# Fitting a nanobody to a Sel1 repeat protein from Sedimenticola

A helical surface that mixes aromatic rings with charged side chains poses a double problem: a binder has to cover the greasy patches while finding partners for any polar groups it buries. This Sel1 repeat family protein from Sedimenticola offered such a site to a nanobody. All structures and binding changes here were predicted by computation, not measured.

Target sequence: MKPNRKLFLAAALAALISTPLHADLEAGLEAYAKGDHAEAYRQYKQAAEAGDVDAFGKLAGMYLYGVGTEKDYSKSYIWFGMAQHGGDKYAEKFKLAASSAMTLDKVKKAEEILAGYIKRLEE

Starting nanobody: EVQLVESGGGLVQAGGFLRLSCELRGSISSLKYMAWFRQAPGKEREFVAGMNSNGNSVEFVKGRFTISRDNAKSTVYLQMSSLKPEDTAIYFCARPNFDFGYPPPEDFPYWGRGTQVTVSS

Backbone model:
């Protein structure tokens, strides 16, 4: 038995305060588990665009691998950058992996978009 | 019960090549997403390559390491070429509970014991 009472209490409190925010992420996880990757993509995208930090890396991964959507290294770069900003310690290496498949101009454009998103989050 | 069994490591001179294998055994025989990690002495374990069930892959050691799979044998491979002393590490295969990898390590409940790769100068 793991004594996760601190994590349990924190998760319960977060659920009481932020339940609508995490609903799309949970729906995406369920769709993914059932193999409905197109639905998982739609739900992760909604969660990420609503600012659910836990959805950023999942959406980025769907673009990186082309799961539930067409492969898109630029969008993968941007959403891994958002995940990195949100504290995901693995996001930087996957962001760099996406960039290695992009032209320099595409990387520059993606960096400008990412910077804009980060600025909006900080306001 | 799930087992990941790595093989194919060893001592090799710089510029050489190795092919690592990882066989999935036990109650789960579907590969789905599979990944290779490595850990050099004194360093954190780091992602090397991964491949989802559709065959789409990400390889961090561009141009030198290639991941592939054989679903009929429940085996994933890491073809390593142009090896350098900096590639010296224990190489692990891993499989998450979910079907695709964007993996923090806590999402990988299944790990092999690892296979040592040593590249001499």
């Amino acid at each position: 038995m793991k004594p996760n009472r601190k994590l349990f209490l924190a998760a319960a409190l977060a659920a009481l305060i932020s339940t609508p925010l995490h609903a799309d992420l949970e729906a995406g996880l369920e769709a993914y588990a059932k193999g409905d990757h197109a639905e998982a993509y739609r739900q992760y995208k909604q969660a990420a665009e609503a600012g659910d930090v836990d959805a950023f890396g999942k959406l980025a991964g769907m673009y990186l691998y082309g799961v539930g959507t067409e492969k898109d290294y630029s969008k993968s770069y941007i959403w891994f950058g958002m995940a990195q900003h949100g504290g995901d310690k693995y996001a930087e290496k996957f962001k760099l992996a996406a960039s290695s498949a992009m032209t320099l101009d595409k990387v520059k454009k993606a960096e400008e978009i990412l910077a804009g998103y980060i600025k909006r989050l900080e306001e | 019960e799930v087992q990941l069994v790595e093989s194919g490591g060893g001592l090799v001179q710089a510029g050489g090549f190795l092919r690592l294998s990882c066989e999935l055994r036990g109650s789960i025989s579907s590969l789905k997403y599979m990944a290779w990690f490595r850990q050099a002495p004194g360093k954190e374990r780091e992602f090397v390559a991964g491949m989802n069930s559709n065959g789409n892959s990400v390889e961090f050691v561009k141009g030198r390491f290639t991941i592939s799979r054989d679903n009929a044998k429940s085996t994933v491979y890491l073809q390593m070429s142009s090896l350098k002393p900096e590639d010296t590490a224990i190489y692990f295969c891993a499989r998450p509970n979910f079907d695709f990898g964007y993996p923090p390590p806590e999402d990988f409940p299944y790990w092999g014991r690892g296979t040592q790769v040593t590249v001499s100068s």

In the starting model, the binder's CDR3 reached from target Y32 to target Y90 and F94, while CDR1 and CDR2 met target Y65. The framework touched target K93, F94 and A97. Every substitution below was made in the binder, on the running best, which at first was the starting design.

## 1. F100I, Y102F, P103S

F100 lay against target Y32 and M62, and P103 grazed target Y90. Y102 sat among target F80, Y90 and F94, hydrogen bonding to D88 and the A91 backbone. The variant underperformed in silico and could not be placed reliably. Losing the tyrosine hydroxyl was one plausible cost.

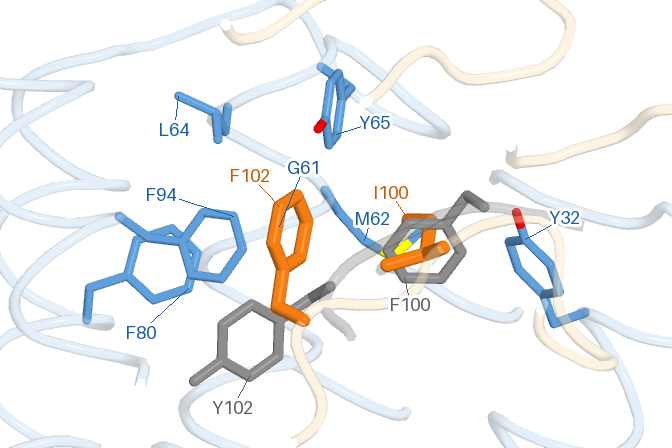
Y102F and F100I near target Y32, M62, F80 and F94, with old side chains gray, new ones orange and target residues blue. Each close-up shows one of several predicted models, with close polar atoms joined by dashes; the text follows the consensus of the predictions, so the two can differ.

## 2. N56S, Y102F

N56 hydrogen bonded to the backbone of target Y65, and Y102 to target D88 and A91. The result was a predicted loss, with uncertain new contacts. Serine reaches less far than asparagine and phenylalanine has no hydroxyl, so both sites may have lost hydrogen bonds.

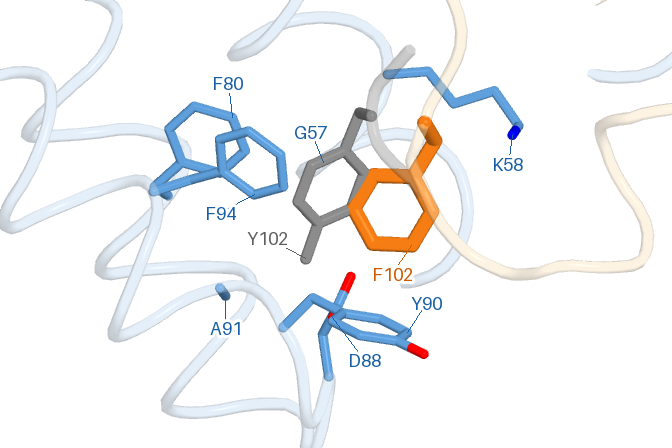
Y102F among target F80, D88, Y90, A91 and F94.

## 3. D99L, P105V

D99 rested on target Y32, and P105 on target Y90. This pair underperformed the running best in silico, and its pose was unresolved. Extra hydrophobic surface may have counted for little if removing proline loosened the loop.

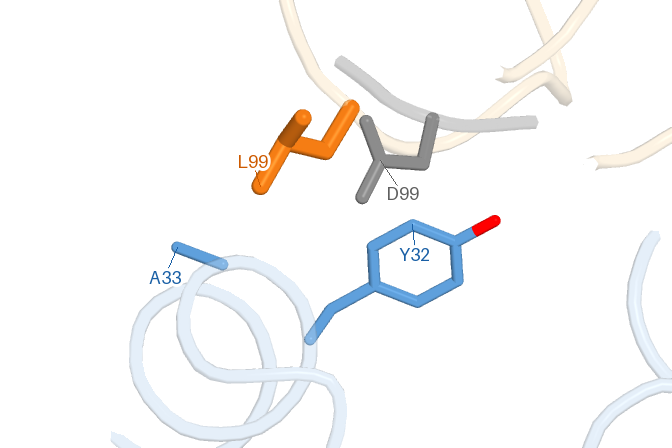
D99L beside target Y32 and A33.

## 4. V58I, F100H, P105T

V58 touched target L64 and Y65, F100 covered target Y32 and M62, and P105 met target Y90. A predicted loss followed. No dependable geometry emerged, though histidine and threonine may have been too polar for these largely nonpolar contacts.

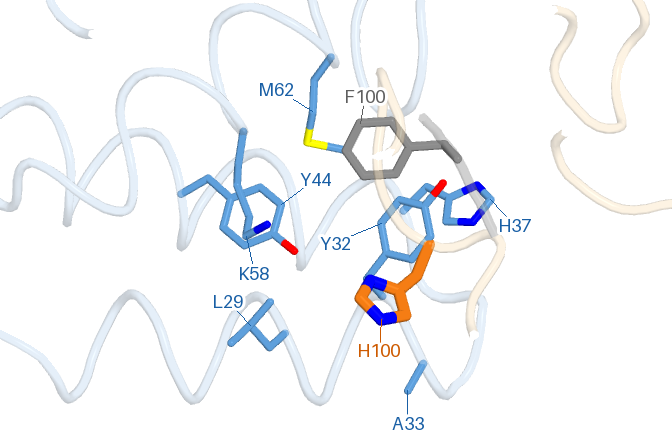
F100H, overlaid on the earlier design's pose, near target Y32, K58 and M62.

## 5. G50R, N52Y, V58I, P105L

G50 and N52 skimmed target Y65, V58 contacted it more fully, and P105 leaned on target Y90. In silico, the variant underperformed. Its placement was uncertain, but enlarging three CDR2 residues at once could have crowded target Y65.

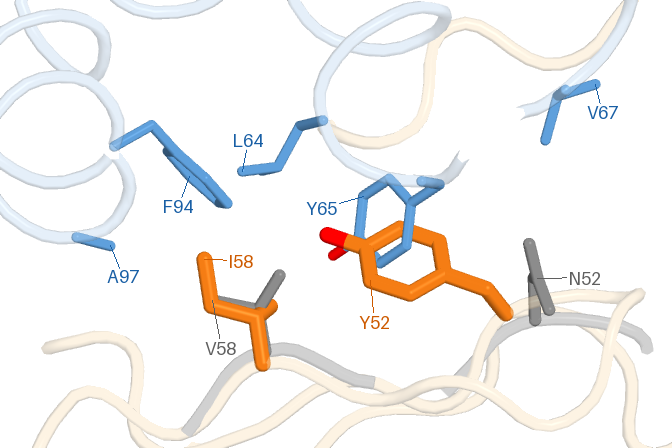
V58I and N52Y, overlaid on the earlier design's pose, near target L64, Y65 and V67.

## 6. F100K, G101A, P103E, D107Y

The backbones of F100 and G101 hydrogen bonded to target Y32 and Y65, respectively. P103 had marginal contact with target Y90, as did D107 with target K58. The model predicted a loss and gave no trustworthy arrangement. Redistributing charge while replacing a glycine and a proline may have reshaped CDR3.

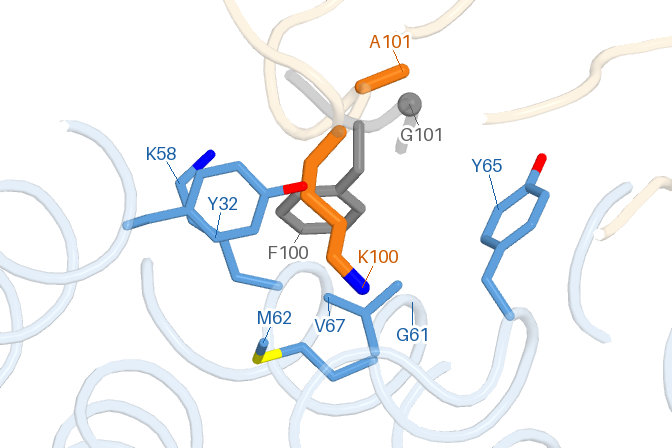
F100K and G101A, superimposed on the earlier design's pose, near target Y32, K58, M62 and Y65.

## 7. Y33R, F100L, Y102F, P104L

Y33 hydrogen bonded to target Y65, and Y102 to target D88. F100 lay on target Y32 and M62, and P104 on target Y90. The combination underperformed in silico, leaving its contacts undetermined. Altering both tyrosines may have disturbed two separate parts of the interface.

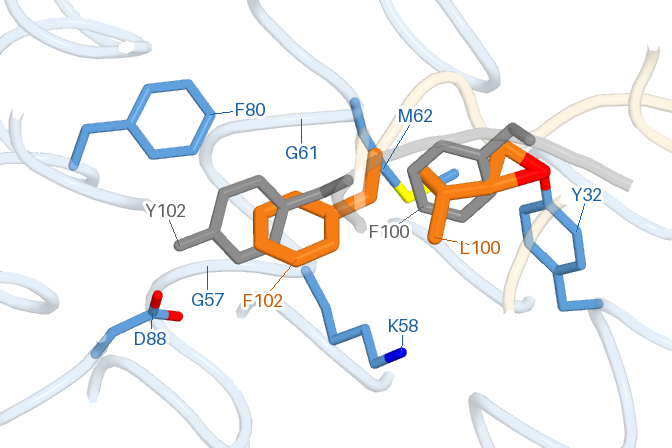
Y102F and F100L with target Y32, M62, F80 and D88.

## 8. G101A, Y102F

G101 made a backbone hydrogen bond to target Y65, while its neighbor Y102 engaged target D88 and A91. Replacing both brought a predicted loss and no reliable pose. The missing hydroxyl was again a suspect, although Y102F had not been tested alone.

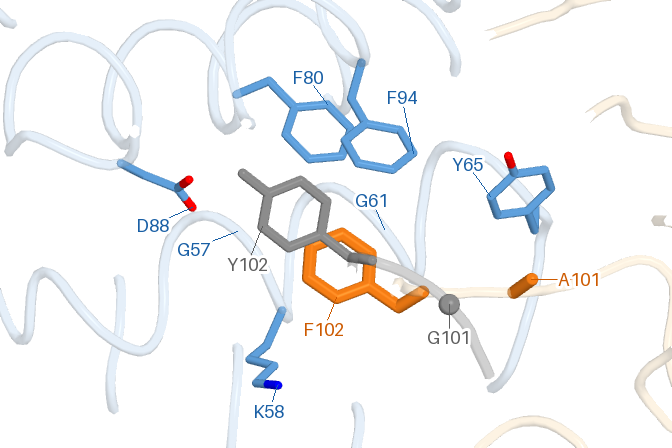
Y102F and G101A near target G61, Y65, F80, D88 and F94.

## 9. F100L, P104K

F100 set its ring against target Y32 and M62, and P104 rested on target Y90. This variant outperformed the starting design in silico and became the running best.

K104 kept the contact with target Y90 and added a salt bridge to target D88. L100 retained the backbone hydrogen bond to target Y32 but gave up the ring's packing. Binder G101 lost its bond to target Y65, and binder Y102 its packing against target A91. Lysine plausibly paid for these losses, since its hydrocarbon stem can lie along a ring while its charged tip reaches an acid, but the two substitutions were not separated.

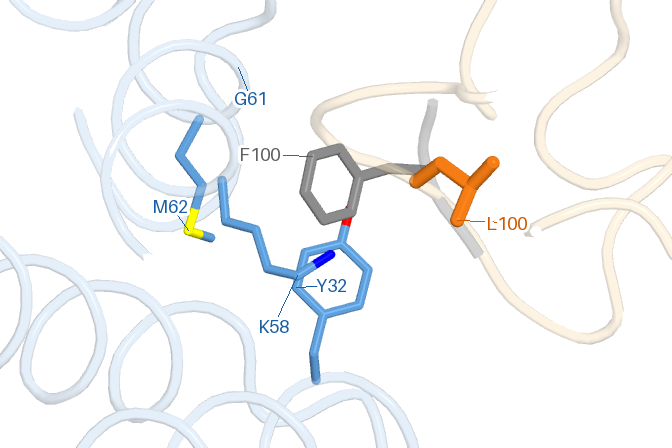
F100L beside target Y32, K58, G61 and M62.

## 10. F98K, L100R, G101P, K104Q

In the new running best, F98 touched target Y32 and A33, the L100 and G101 backbones bonded to target Y32, and K104 paired with target D88. The outcome was a predicted loss. The pose was unclear, but glutamine cannot form a salt bridge, and proline may have distorted the backbone facing target Y32.

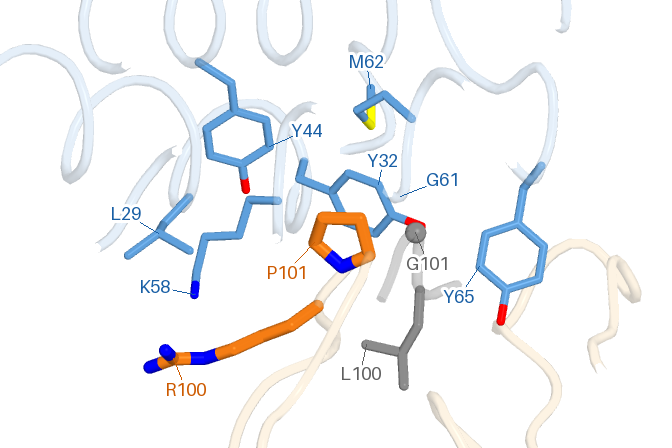
G101P and L100R near target Y32, K58, M62 and Y65.

## 11. Y33L, F98V, D99M, K104H

Y33 hydrogen bonded to target Y65, F98 and D99 contacted target Y32, and K104 bridged to target D88. The variant underperformed badly in silico. With no credible pose, the cause could only be inferred: two aromatic rings were gone, and mostly neutral histidine is a poor stand-in for lysine's charge.

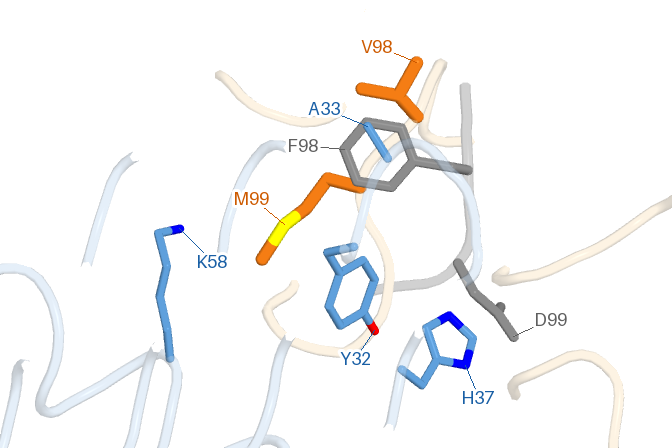
D99M and F98V, overlaid on the earlier design's pose, near target Y32, A33 and H37.

## 12. N56L, V58R, F98L

N56 hydrogen bonded to target K71 and the Y65 backbone. V58 sat against target L64 and Y65, and F98 against target Y32 and A33. A large predicted loss resulted, and the new contacts could not be assigned. A long, charged arginine may have fitted poorly on the small hydrophobic patch that valine had covered.

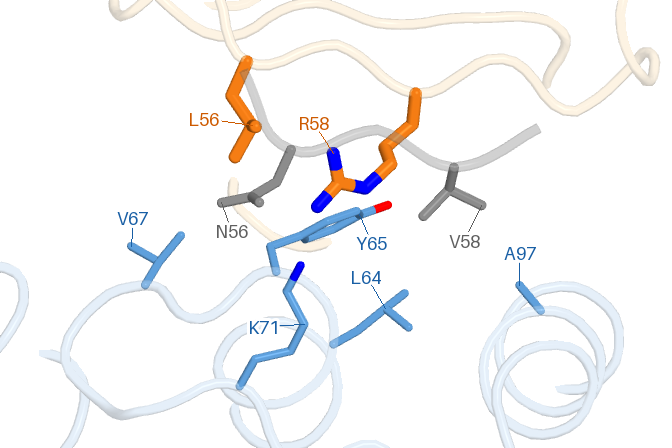
V58R and N56L near target L64, Y65, V67 and K71.

## 13. Y33W, L100I

Y33 both touched and hydrogen bonded to target Y65, while the L100 backbone bonded to target Y32. These substitutions underperformed in silico and yielded no settled geometry. Tryptophan's bulk, or isoleucine's branching next to the backbone, may have upset a close fit.

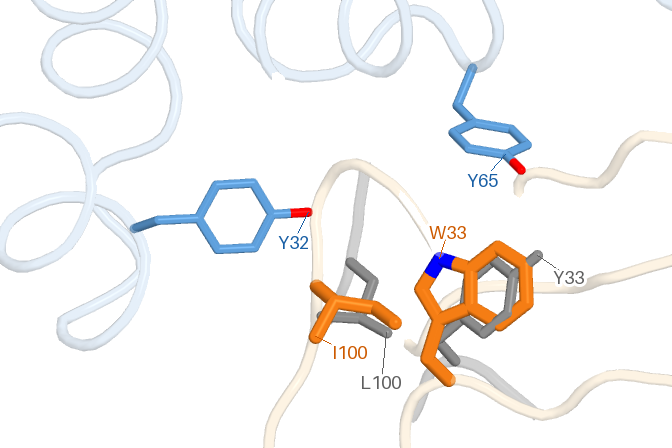
L100I and Y33W with target Y32 and Y65.

## 14. N52F, N56D, G101S

N52 brushed target Y65 and V67, N56 bonded to target Y65 and K71, and the G101 backbone bonded to target Y32. A predicted gain made this the running best.

F52 settled against target Y65. S101 kept the backbone bond and added contact with target G61 and M62. D56 held no stable contact, and binder L100 lost its bond to target Y32. Better packing may have outweighed the lost hydrogen bonds, though no single substitution could be credited.

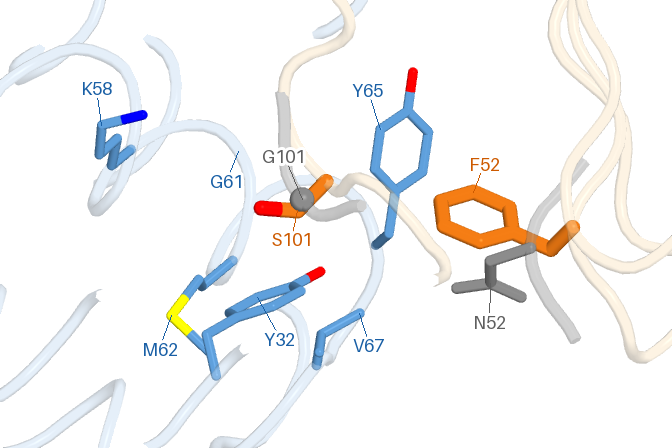
G101S and N52F near target Y32, G61, M62 and Y65.

## 15. F52M, S101D, Y102H, P103G

F52 lay on target Y65, S101 on target G61 and M62, and P103 now on target F94. Y102 still bonded to target D88 and A91. The variant underperformed the running best in silico.

M52 touched target Y65 and V67, and D101 traded serine's contacts for a salt bridge to target K58. Binder Y33 and L100 gained contact with target Y65 and Y32, respectively. H102 kept the bond to target D88 but lost the A91 bond and Y90 contact, while G103 only skimmed the surface. A smaller ring and a more flexible loop probably cost more than the new interactions returned.

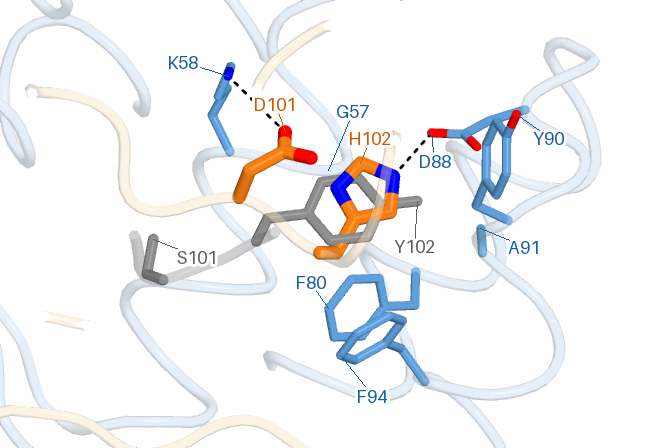
Y102H and S101D among target K58, F80, D88, Y90 and F94.

## 16. D99Y, L100V, P105L

By this point D99 and L100 made only glancing contact with target Y32, whereas P105 still rested on target Y90. The predicted loss was large, and no pose was dependable enough to explain it. These residues may have mattered for loop shape more than their contacts suggested.

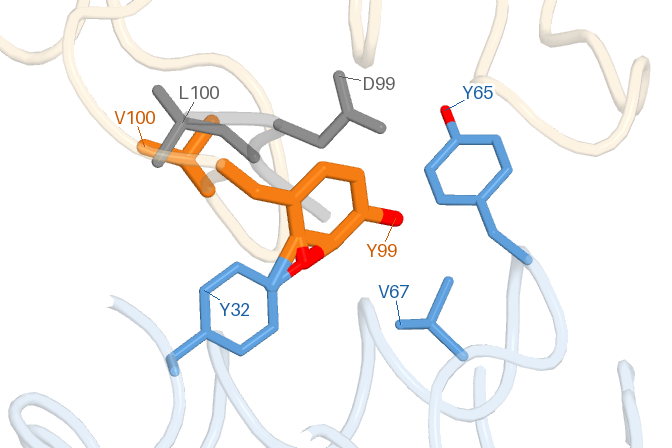
D99Y and L100V near target Y32, Y65 and V67.

## 17. F52N, N54G, N97R, P109A

F52 sat against target Y65, while N54, N97 and P109 had no lasting contact with the target. The variant outperformed the running best by a wide margin in silico and replaced it.

The restored N52 only grazed target Y32, Y65 and V67, and G54, R97 and A109 made no stable contacts. Elsewhere, binder Y33 regained its packing and hydrogen bond with target Y65, and binder F47 reached target Y90. Binder F98 lost target A33, and binder S101 lost target G61 and its backbone bond to Y32. Direct contacts of the new residues did not explain the gain, which may have come from reseating the loops.

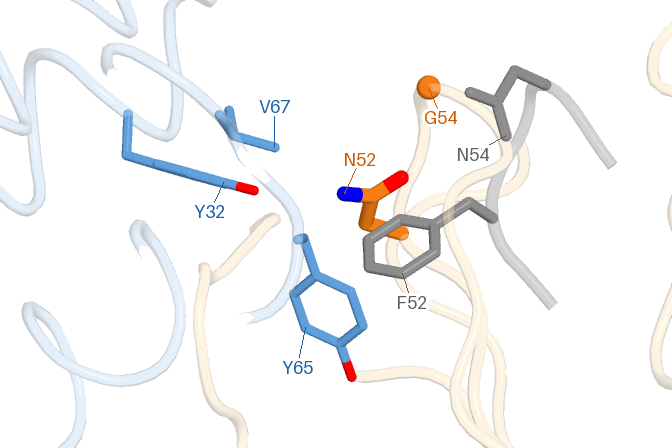
F52N and N54G with target Y32, Y65 and V67.

## The resulting design

Variant 17 was the best overall, with a large predicted gain over the start and a confidently modelled interface. It carried N54G, N56D, N97R, F100L, G101S, P104K and P109A.

Final nanobody: EVQLVESGGGLVQAGGFLRLSCELRGSISSLKYMAWFRQAPGKEREFVAGMNSGGDSVEFVKGRFTISRDNAKSTVYLQMSSLKPEDTAIYFCARPRFDLSYPKPEDFAYWGRGTQVTVSS

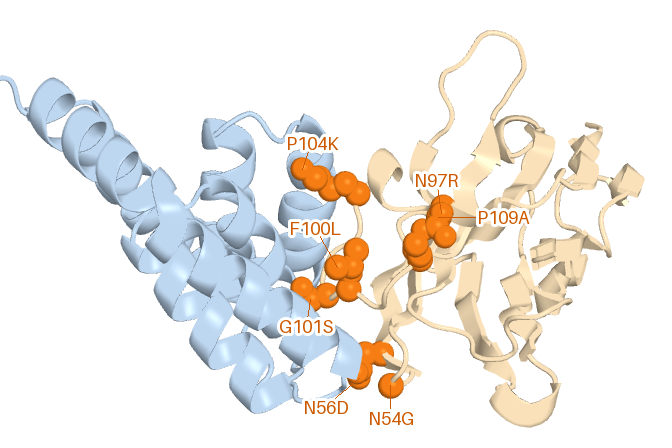
The whole final complex, with the target pale blue, the binder pale orange and side chains that differ from the start as orange spheres.

## What this target wants from a binder

The predictions favored a tyrosine at binder position 102, with its ring among target F80, Y90 and F94 and hydrogen bonds to target D88 and the A91 backbone. Every variant with phenylalanine or histidine there underperformed, always alongside other substitutions. Beside it, the favored design had a small, polar serine at 101, which touched target Y32 and M62 and bonded to the K58 backbone. Binder K104 and P105 covered target Y90. The lysine's salt bridge was absent from the final model, so its charge could not be called essential.

Around target Y65, the predictions favored a hydrogen-bonding tyrosine at binder position 33 and a compact valine at 58, with binder D56 alongside. Binder D99 lay against target Y32. The framework contacts were never varied but persisted: binder E46 paired with target K93, and the rings of binder F47 and F60 together covered target Y90, K93, F94 and A97.

Variants that replaced binder Y33, V58, F98, D99, Y102, P103 or P105 all gave predicted losses, although grouped substitutions left individual blame uncertain. Added bulk or an extra salt bridge did not guarantee a gain. The predictions favored preserving those residues while tuning binder positions 100, 101 and 104 and exploring loop positions with little direct contact.